# Mutating an antibody Fv against a DUF4440 domain-containing protein

The target is a DUF4440 domain-containing protein from Bacillaceae: METALEKHLYQLETKLLEGEVRKSATSLNELLADDFLEFSSTGKAYGKEHVLKRLPGEDDPGFLLDDFHCTPLSPESAMTSFRIYIQKTDKHSLRTSVWKRTDGKWQMTFHQGTMIGD

The starting Fv, numbered sequentially along each chain: VH: QVQLVQSGAEVKKPGSSVKVSCKASGYNFRTHTLHWVRQAPGQGLEWMGEIFPLINKIDYNQRFKGRVTITADESTSTAYMELSSLRSEDTAVYYCARLLYVNDENDVIWGQGTLVTVSS VL: DIVMTQTPLSLSVTPGQPASISCRSSQSLLDDFAYTLLHWYLQKPGQSPQLLIYEVSNRASGVPDRFSGSGSGTDFTLKISRVEAEDVGVYYCMQDFGVPDTFGQGTKLEIK

This is the structural model for those sequences.
């Protein structure tokens, strides 16, 4: 991790995986852009409202983030890529997010995962 | 108040088409997926397709591909489902639905249903 | 398509007795964030379907606690601890993990 931006977006990505943050509509609302878009691995599309209202239960699935990269796209935008392992399900995936800085805050505008086959 | 109000019942002849409307109110139409589900008399529920208006993403049940067209008009917050080449087996109640799964009663809403009767 | 298989397709229950409905999916319904996208609906006579349980075990707002859902993998169960007259109707399991969305065949619950 070589840049301040890369360190910052790494912290935001790991923050989004924390059980307390994922239970908090307020925290998620601060980290997701109003036009947030997510594609699921099965071809479903979701907006911010879906994520804010879909609060997880008490069980923490155990998300482990690895192989993090940050690619700046402009002074106000960046793409992150990383690997996720889910302990509860023993599933691996590659993830891509797009982040945009608006009014001094970085928010996720896009997320997509690709499941890694066994 | 979140509502989905559908167009009225229709009687159609075989080989014709029907277009059912679903007017949404009380929520941001653009950012929520709207589903179409039908139920033939005495039968179970059958998913027909969905539209996510924000990106105009439309998905169909392959069973209906080529006969069903789903569209939306954002200016009127209205979705449409058109079924062509009608047969008597298409006699059913057609529902539109918003299926956003959370513990708020305003997040899973079904329209009142539209009876389409296909008879010769 | 993901096939949803319900058993039984019909059951008759004495008021106050428990009921159990099984649903089996032809594949896992586990999504990219470890949610299992399996839901239960009740359609009372003459009404639109209403949500009972979402994501396996979460009761929808206003649903009595005598309704519970459980399961993992591809095997899921809806239980009613004490059946009441108002519980009559057809119960459907449903998945929206894949395209198309699919429903089980339905289980008609009647009072003996």
């Amino acid at each position: 991790m070589e840049t301040a931006l890369e360190k910052h977006l790494y912290q935001l990505e790991t923050k989004l995986l924390e059980g307390e943050v994922r239970k908090s509509a307020t925290s998620l609302n601060e980290l997701l852009a109003d036009d947030f878009l997510e594609f699921s691995s099965t071809g479903k599309a979701y907006g911010k409202e879906h994520v804010l209202k879909r609060l997880p239960g008490e069980d923490d699935p155990g998300f482990l983030l690895d192989d993090f990269h940050c690619t700046p796209l402009s002074p106000e935008s960046a793409m992150t890529s990383f690997r996720i392992y889910i302990q509860k399900t023993d599933k691996h995936s590659l993830r891509t997010s797009v982040w945009k800085r608006t009014d001094g805050k970085w928010q996720m505008t896009f997320h997509q995962g690709t499941m890694i086959g066994d | 108040q979140v509502q989905l109000v559908q167009s009225g019942a229709e009687v159609k002849k075989p080989g014709s088409s029907v277009k059912v409307s679903c007017k949404a109110s009380g929520y941001n139409f653009r950012t929520h997926t709207l589903h179409w589900v039908r139920q033939a008399p005495g039968q179970g529920l059958e998913w027909m397709g969905e539209i996510f208006p924000l990106i105009n993403k439309i998905d169909y049940n392959q069973r209906f591909k080529g006969r069903v067209t789903i569209t939306a008009d954002e200016s009127t917050s209205t979705a449409y489902m058109e079924l062509s080449s009608l047969r008597s087996e298409d006699t059913a109640v057609y529902y539109c639905a918003r299926l956003l799964y959370v513990n708020d009663e305003n997040d899973v809403i079904w329209g009142q249903g539209t009876l389409v009767t296909v008879s010769s | 398509d993901i096939v949803m298989t319900q058993t039984p397709l019909s059951l008759s229950v004495t008021p106050g007795q428990p009921a159990s409905i099984s649903c089996r999916s032809s594949q896992s319904l586990l999504d990219d964030f470890a949610y299992t996208l399996l839901h239960w609906y009740l359609q009372k006579p003459g009404q639109s379907p209403q949500l009972l349980i979402y994501e396996v075990s979460n009761r929808a707002s206003g649903v009595p606690d005598r309704f519970s859902g459980s399961g993992s993998g591809t095997d899921f169960t809806l239980k009613i601890s004490r059946v009441e007259a108002e519980d009559v109707g057809v119960y459907y399991c449903m998945q929206d993990f894949g395209v198309p969305d699919t429903f089980g065949q339905g289980t008609k619950l009647e009072i003996k």

All structures and binding outcomes here are predictions from modeled complexes, not measurements.

## Heavy-chain H32→L, T33→I and D59→N

Problem: What do heavy-chain H32→L and T33→I in CDR-H1 do alongside D59→N in CDR-H2?

Solution: Computed binding holds steady, so the starting design remains the reference, the best so far. Heavy-chain L32 loses the histidine's contact with target E49, and position 33 still only grazes target A45. The hydrogen bond to the target's G43 backbone passes from heavy-chain K57 to N59, while heavy-chain R98 gains a salt bridge to target E49. These trades may cancel out.

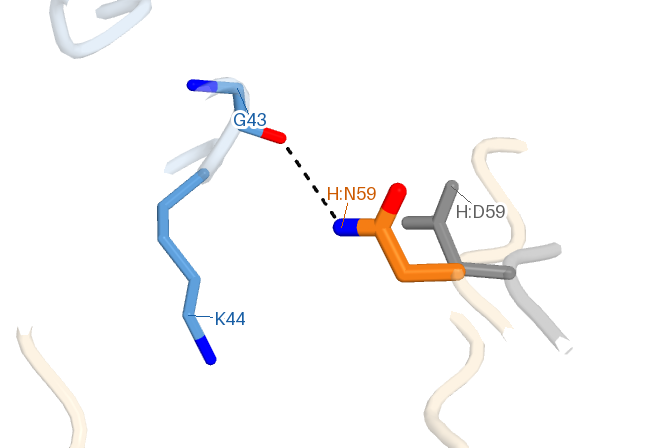
Heavy-chain D59→N near target G43 and K44, with the old side chain gray, the new one orange and target residues blue. In every panel, a dashed line is a polar contact in that particular model; a bond that most other predictions lack is treated as absent in the text.

## Heavy-chain I55→V, light-chain Y35→G and E55→Q

Problem: How does heavy-chain I55→V fare with light-chain Y35→G and E55→Q?

Solution: The variant ranks far worse. In the reference, heavy-chain I55 rests against target L37 and F39, light-chain Y35 contacts target R22, R54 and P56, and light-chain E55 pairs with R54. Removing nonpolar bulk and a charge could undermine both patches, but the new complex is too uncertain to tell.

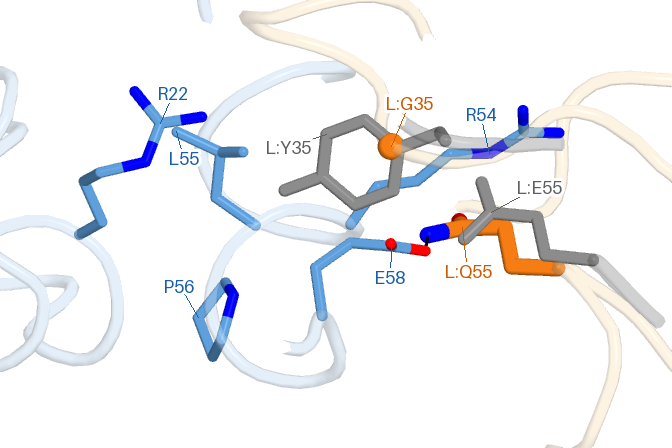
Light-chain Y35→G and E55→Q near target R22, R54 and P56.

## Heavy-chain E50→T, light-chain D32→S and F97→S

Problem: What follows from introducing small polar residues through heavy-chain E50→T and light-chain D32→S and F97→S?

Solution: Computed binding falls steeply, and no reliable pose emerges. The original residues supply a salt bridge from heavy-chain E50 to target K44, hydrogen bonds from light-chain D32 to target S41 and R95, and packing of light-chain F97 against target T42. Any of the mutations could be responsible.

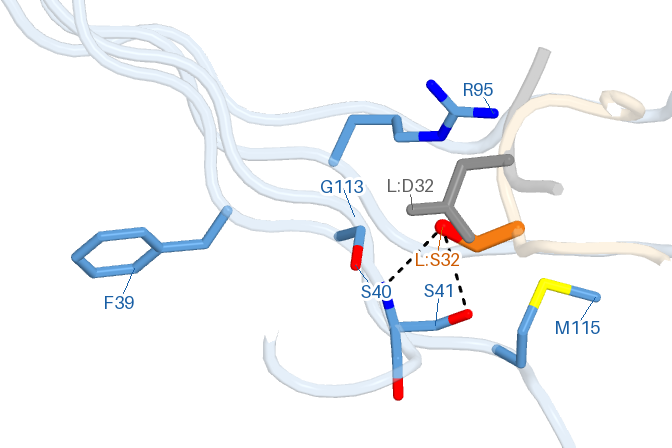
Light-chain D32→S near target S41, R95 and M115.

## Light-chain Y35→F

Problem: Does removing a hydroxyl from CDR-L1 with light-chain Y35→F matter?

Solution: The mutation is predicted to be neutral and is not kept. The hydrogen bond to target R22 disappears, but the ring stays against target R54 and meets L55 and E58 in place of P56. The hydroxyl therefore looks dispensable.

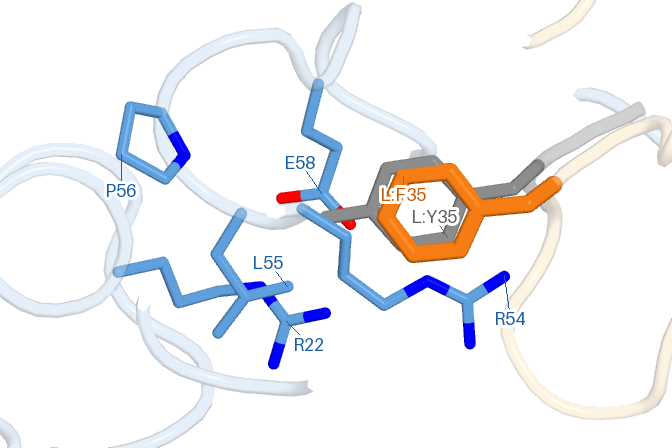
Light-chain Y35→F among target R22, R54, L55 and E58.

## Light-chain D31→K

Problem: What happens when light-chain D31→K reverses a CDR-L1 charge?

Solution: This variant scores below the reference. A salt bridge with target R54 gives way to a hydrogen bond with target Y46. The pose shifts, and light-chain D32 loses its hydrogen bonds to target S41. Placing lysine near arginine plausibly unsettles the loop.

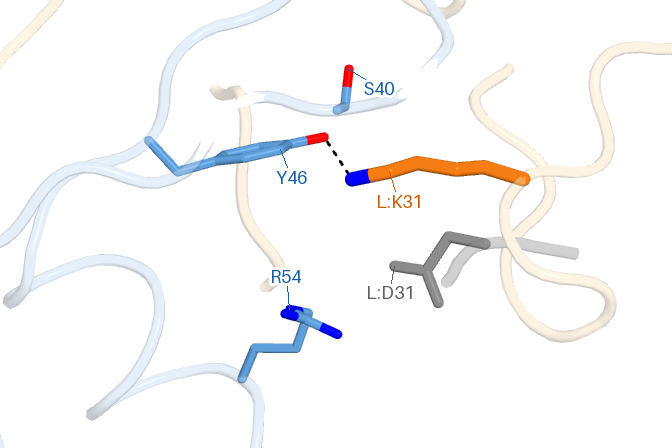
Light-chain D31→K beside target Y46 and R54.

## Heavy-chain H32→L and I55→N, light-chain Y35→E

Problem: Where does a variant with heavy-chain H32→L and I55→N plus light-chain Y35→E rank?

Solution: It ranks far worse and cannot be placed confidently on the target. Heavy-chain H32→L has already appeared in a neutral combination, so suspicion falls on the other mutations. Both put polar groups where larger side chains lay against the target, at L37 and F39 and at R54 and P56.

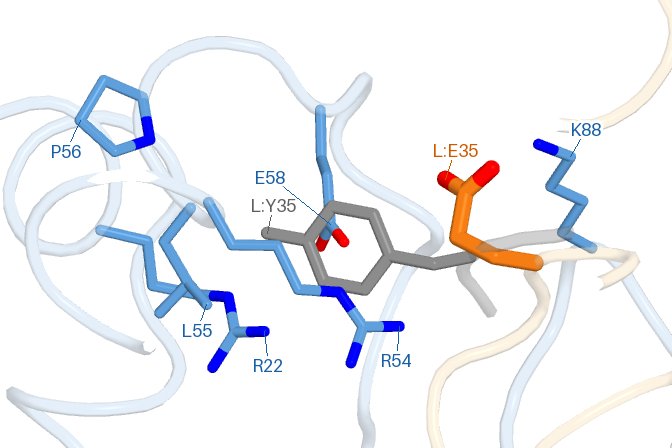
Light-chain Y35→E near target R22, R54 and P56.

## Heavy-chain K57→E

Problem: How does CDR-H2 respond to the charge reversal heavy-chain K57→E?

Solution: The predicted loss is large, and the pose becomes uncertain. Lysine donates a hydrogen bond to the target's G43 backbone. Glutamate cannot do that, and its negative charge would probably sit poorly beside a carbonyl oxygen.

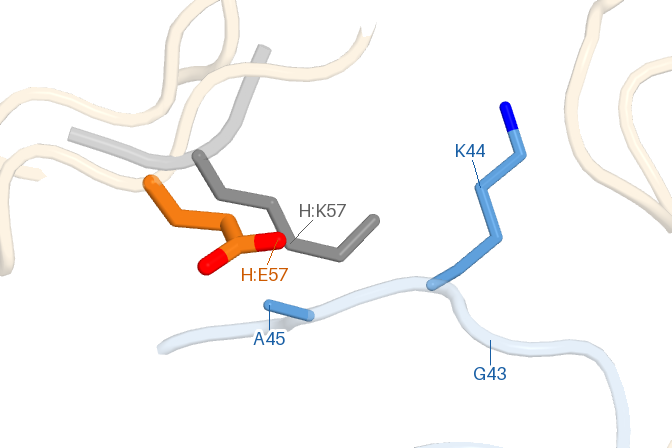
Heavy-chain K57→E beside target G43, K44 and A45.

## Light-chain D31→E

Problem: What does light-chain D31→E do by lengthening the side chain while keeping its charge?

Solution: Computed binding goes down. Glutamate retains the salt bridge to target R54 and adds a hydrogen bond to target Y46. However, light-chain D32 loses hydrogen bonds to the target's S41 backbone and R95, and light-chain L30 leaves target T89. Both replacements for D31 disturb its neighbors, suggesting that length matters here.

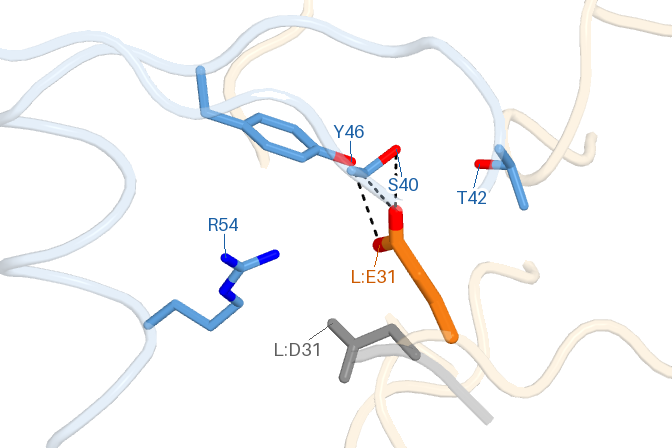
Light-chain D31→E near target Y46 and R54.

## Heavy-chain I55→Q

Problem: What is the effect of heavy-chain I55→Q alone in CDR-H2?

Solution: It is predicted to be strongly deleterious, leaving no dependable pose. Isoleucine covers target L37 and F39, hydrophobic strand residues that a polar amide probably suits poorly. This position could also contribute to the earlier losses from combinations that alter it.

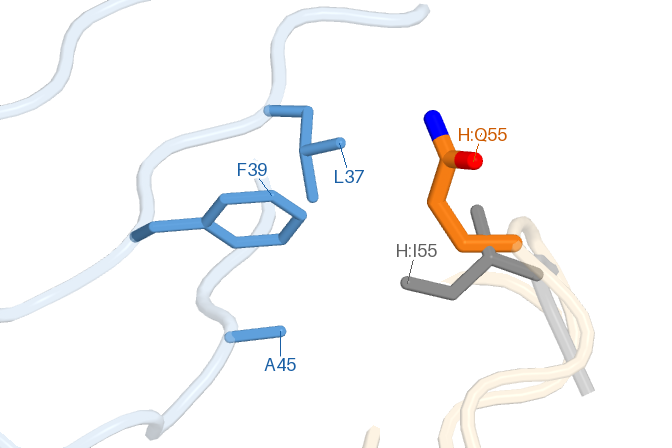
Heavy-chain I55→Q near target L37, F39 and A45.

## Light-chain L30→V

Problem: Does shortening a CDR-L1 side chain with light-chain L30→V change the ranking?

Solution: The variant ranks better and becomes the reference. Leucine sits against target T89, whereas valine only brushes it. The contacts do not explain the gain.

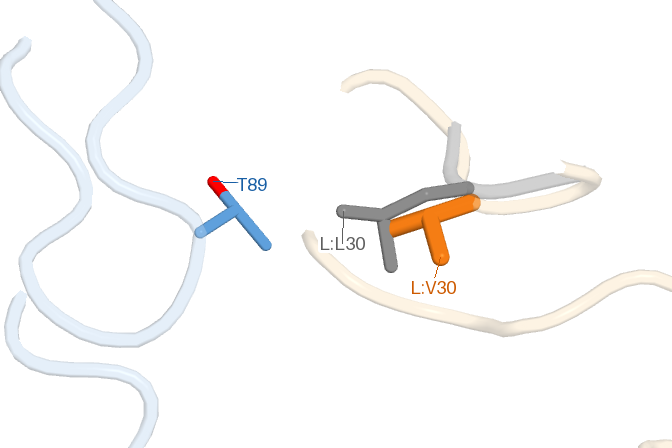
Light-chain L30→V beside target T89.

## Heavy-chain T31→K

Problem: What comes of adding a positive charge to CDR-H1 with heavy-chain T31→K?

Solution: Computed binding goes up, and the mutation joins light-chain V30 in the reference. Threonine skims target G47, while lysine lies at the edge of target D34, perhaps offering loose electrostatic attraction. Elsewhere, heavy-chain R98 no longer sits close to the like-charged target K53, light-chain V30 settles against target T89, and light-chain Y35 loses its bond to target R22. The benefit may thus be indirect.

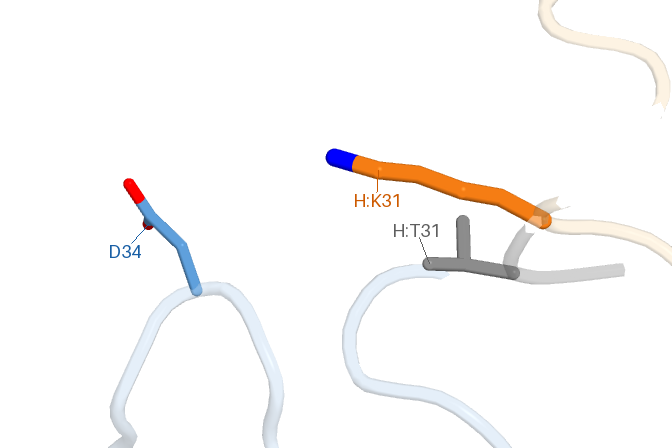
Heavy-chain T31→K near target D34.

## Heavy-chain K57→L

Problem: How does the nonpolar substitution heavy-chain K57→L perform?

Solution: It scores far below the reference. Lysine bonds to the target's G43 backbone and lies along A45, but leucine keeps only a glancing contact with A45. Neither leucine nor glutamate offers a side-chain donor, which may explain both losses.

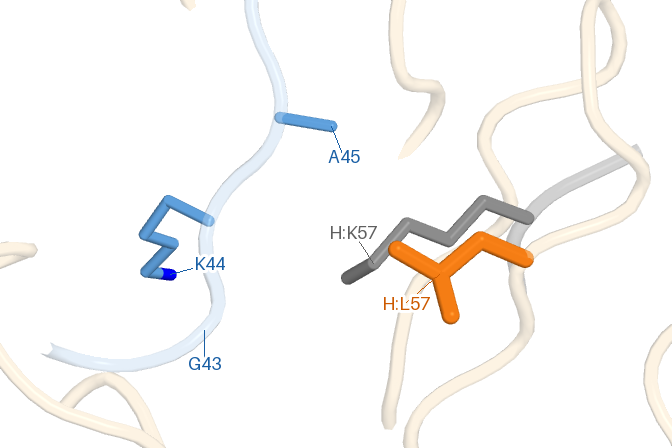
Heavy-chain K57→L beside target G43 and A45.

## Heavy-chain V102→S, light-chain F33→Y and Y35→N

Problem: What happens when heavy-chain V102→S in CDR-H3 accompanies light-chain F33→Y and Y35→N?

Solution: The result is a large predicted loss. Heavy-chain position 102 moves from target K53 to R54. Light-chain Y33 gains a hydrogen bond to target E38 but leaves R22 and H111, while light-chain N35 trades packing along target R54, L55 and P56 for a bond to E58. The new polar contacts apparently do not repay the lost packing, though no mutation is isolated.

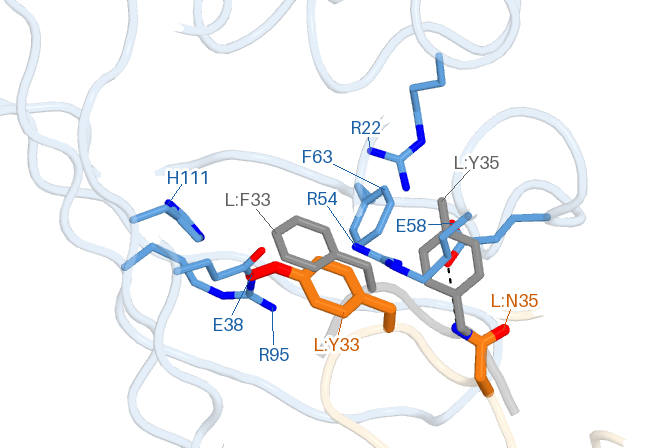
Light-chain F33→Y and Y35→N among target E38, R54, E58 and H111.

## Light-chain F97→Y

Problem: Does adding a hydroxyl to CDR-L3 with light-chain F97→Y matter?

Solution: The variant ranks about level with the reference, which stays in place. Both residues lean on target T42 and hydrogen-bond to it through their backbone, so the hydroxyl seems to add little.

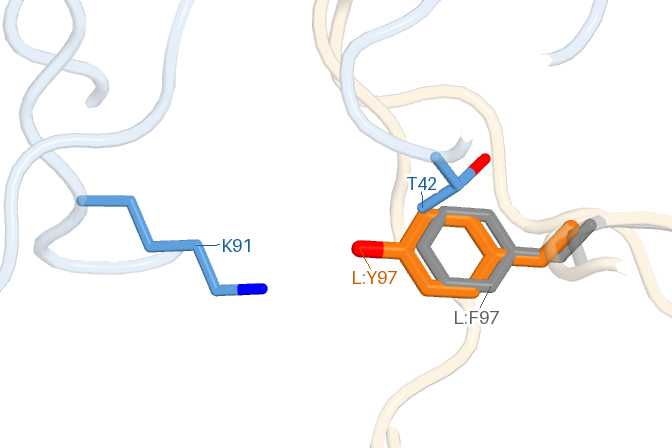
Light-chain F97→Y near target T42 and K91.

## Heavy-chain I55→F, light-chain D32→Y and E55→Y

Problem: How do the aromatic substitutions heavy-chain I55→F and light-chain D32→Y and E55→Y fare together?

Solution: Computed binding drops sharply, with no trustworthy pose to inspect. Rings may crowd the sites where heavy-chain I55 meets target L37 and F39 and where light-chain D32 bonds to target S41. Light-chain E55 has only marginal contact with target R54 and L55 in this reference, but its part cannot be separated.

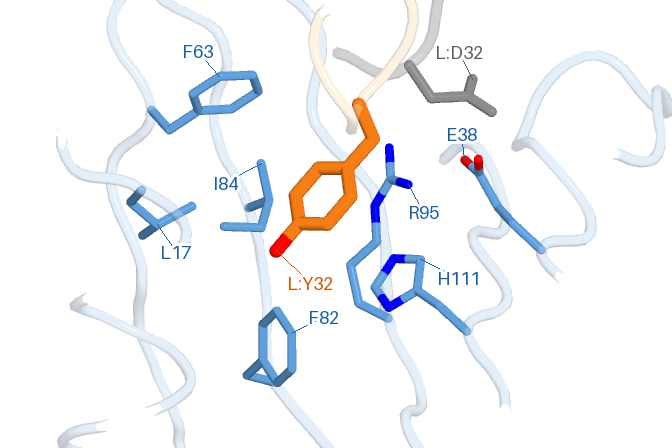
Light-chain D32→Y among target E38, F63, R95 and H111.

## Heavy-chain L100→Y and V102→E, light-chain G98→Y

Problem: What do heavy-chain L100→Y and V102→E in CDR-H3 do with light-chain G98→Y in CDR-L3?

Solution: Together they bring a predicted gain and are kept. Heavy-chain Y100 lies against target Y46 and H50, where leucine met H50 and K53. Heavy-chain E102 leaves target K53 for E49 and H50, hydrogen-bonding to the histidine. Light-chain Y98 covers target T42, which glycine hardly reached. Broader packing and the new bond may both help, but no single mutation can take the credit.

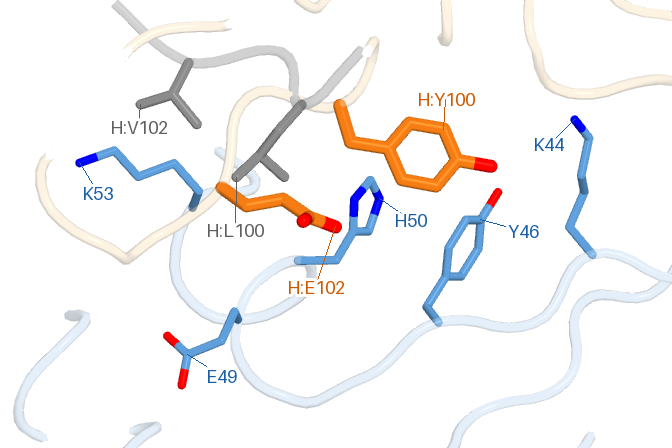
Heavy-chain L100→Y and V102→E near target Y46, E49, H50 and K53.

## Heavy-chain T31→K, L100→Y and V102→E with light-chain L30→V and G98→Y

The best design carries these mutations, ranks far better than the start and has a confidently modeled interface: VH: QVQLVQSGAEVKKPGSSVKVSCKASGYNFRKHTLHWVRQAPGQGLEWMGEIFPLINKIDYNQRFKGRVTITADESTSTAYMELSSLRSEDTAVYYCARLYYENDENDVIWGQGTLVTVSS VL: DIVMTQTPLSLSVTPGQPASISCRSSQSLVDDFAYTLLHWYLQKPGQSPQLLIYEVSNRASGVPDRFSGSGSGTDFTLKISRVEAEDVGVYYCMQDFYVPDTFGQGTKLEIK

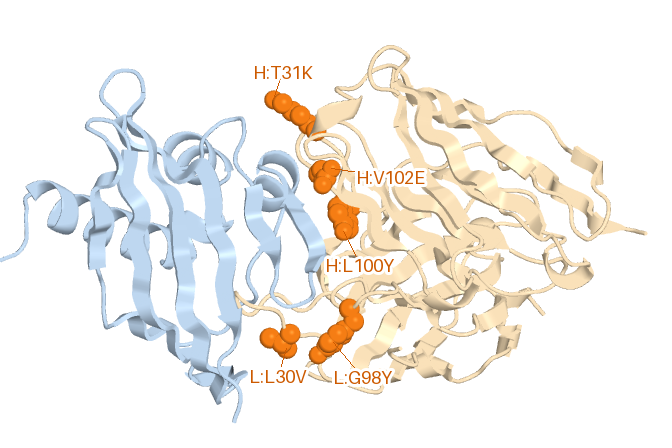
The final complex, with the target pale blue, the binder pale orange and side chains that differ from the start as orange spheres.

## What this target wants from a binder

On the heavy chain, the predictions favor hydrophobic I55 against target L37 and F39, and a donor, K57, for the target's G43 backbone. Heavy-chain F52 covers target A45 to G47, while the acidic heavy-chain E50 and light-chain D101 pair with target K44.

On the light chain, they favor short aspartates at 31 and 32, preserving the bonds to target S41, and aromatic rings at 35 and 97, against target R54 and T42 respectively. Either phenylalanine or tyrosine serves at those two positions.

Predicted gains come from light-chain V30, from heavy-chain K31, and from heavy-chain Y100 and E102 with light-chain Y98 as a set. The models argue against a polar residue at heavy-chain 55, removing the donor at heavy-chain 57 and lengthening light-chain D31. Less directly, they discourage losing the ring at light-chain 35, since every combination that does so ranks far worse.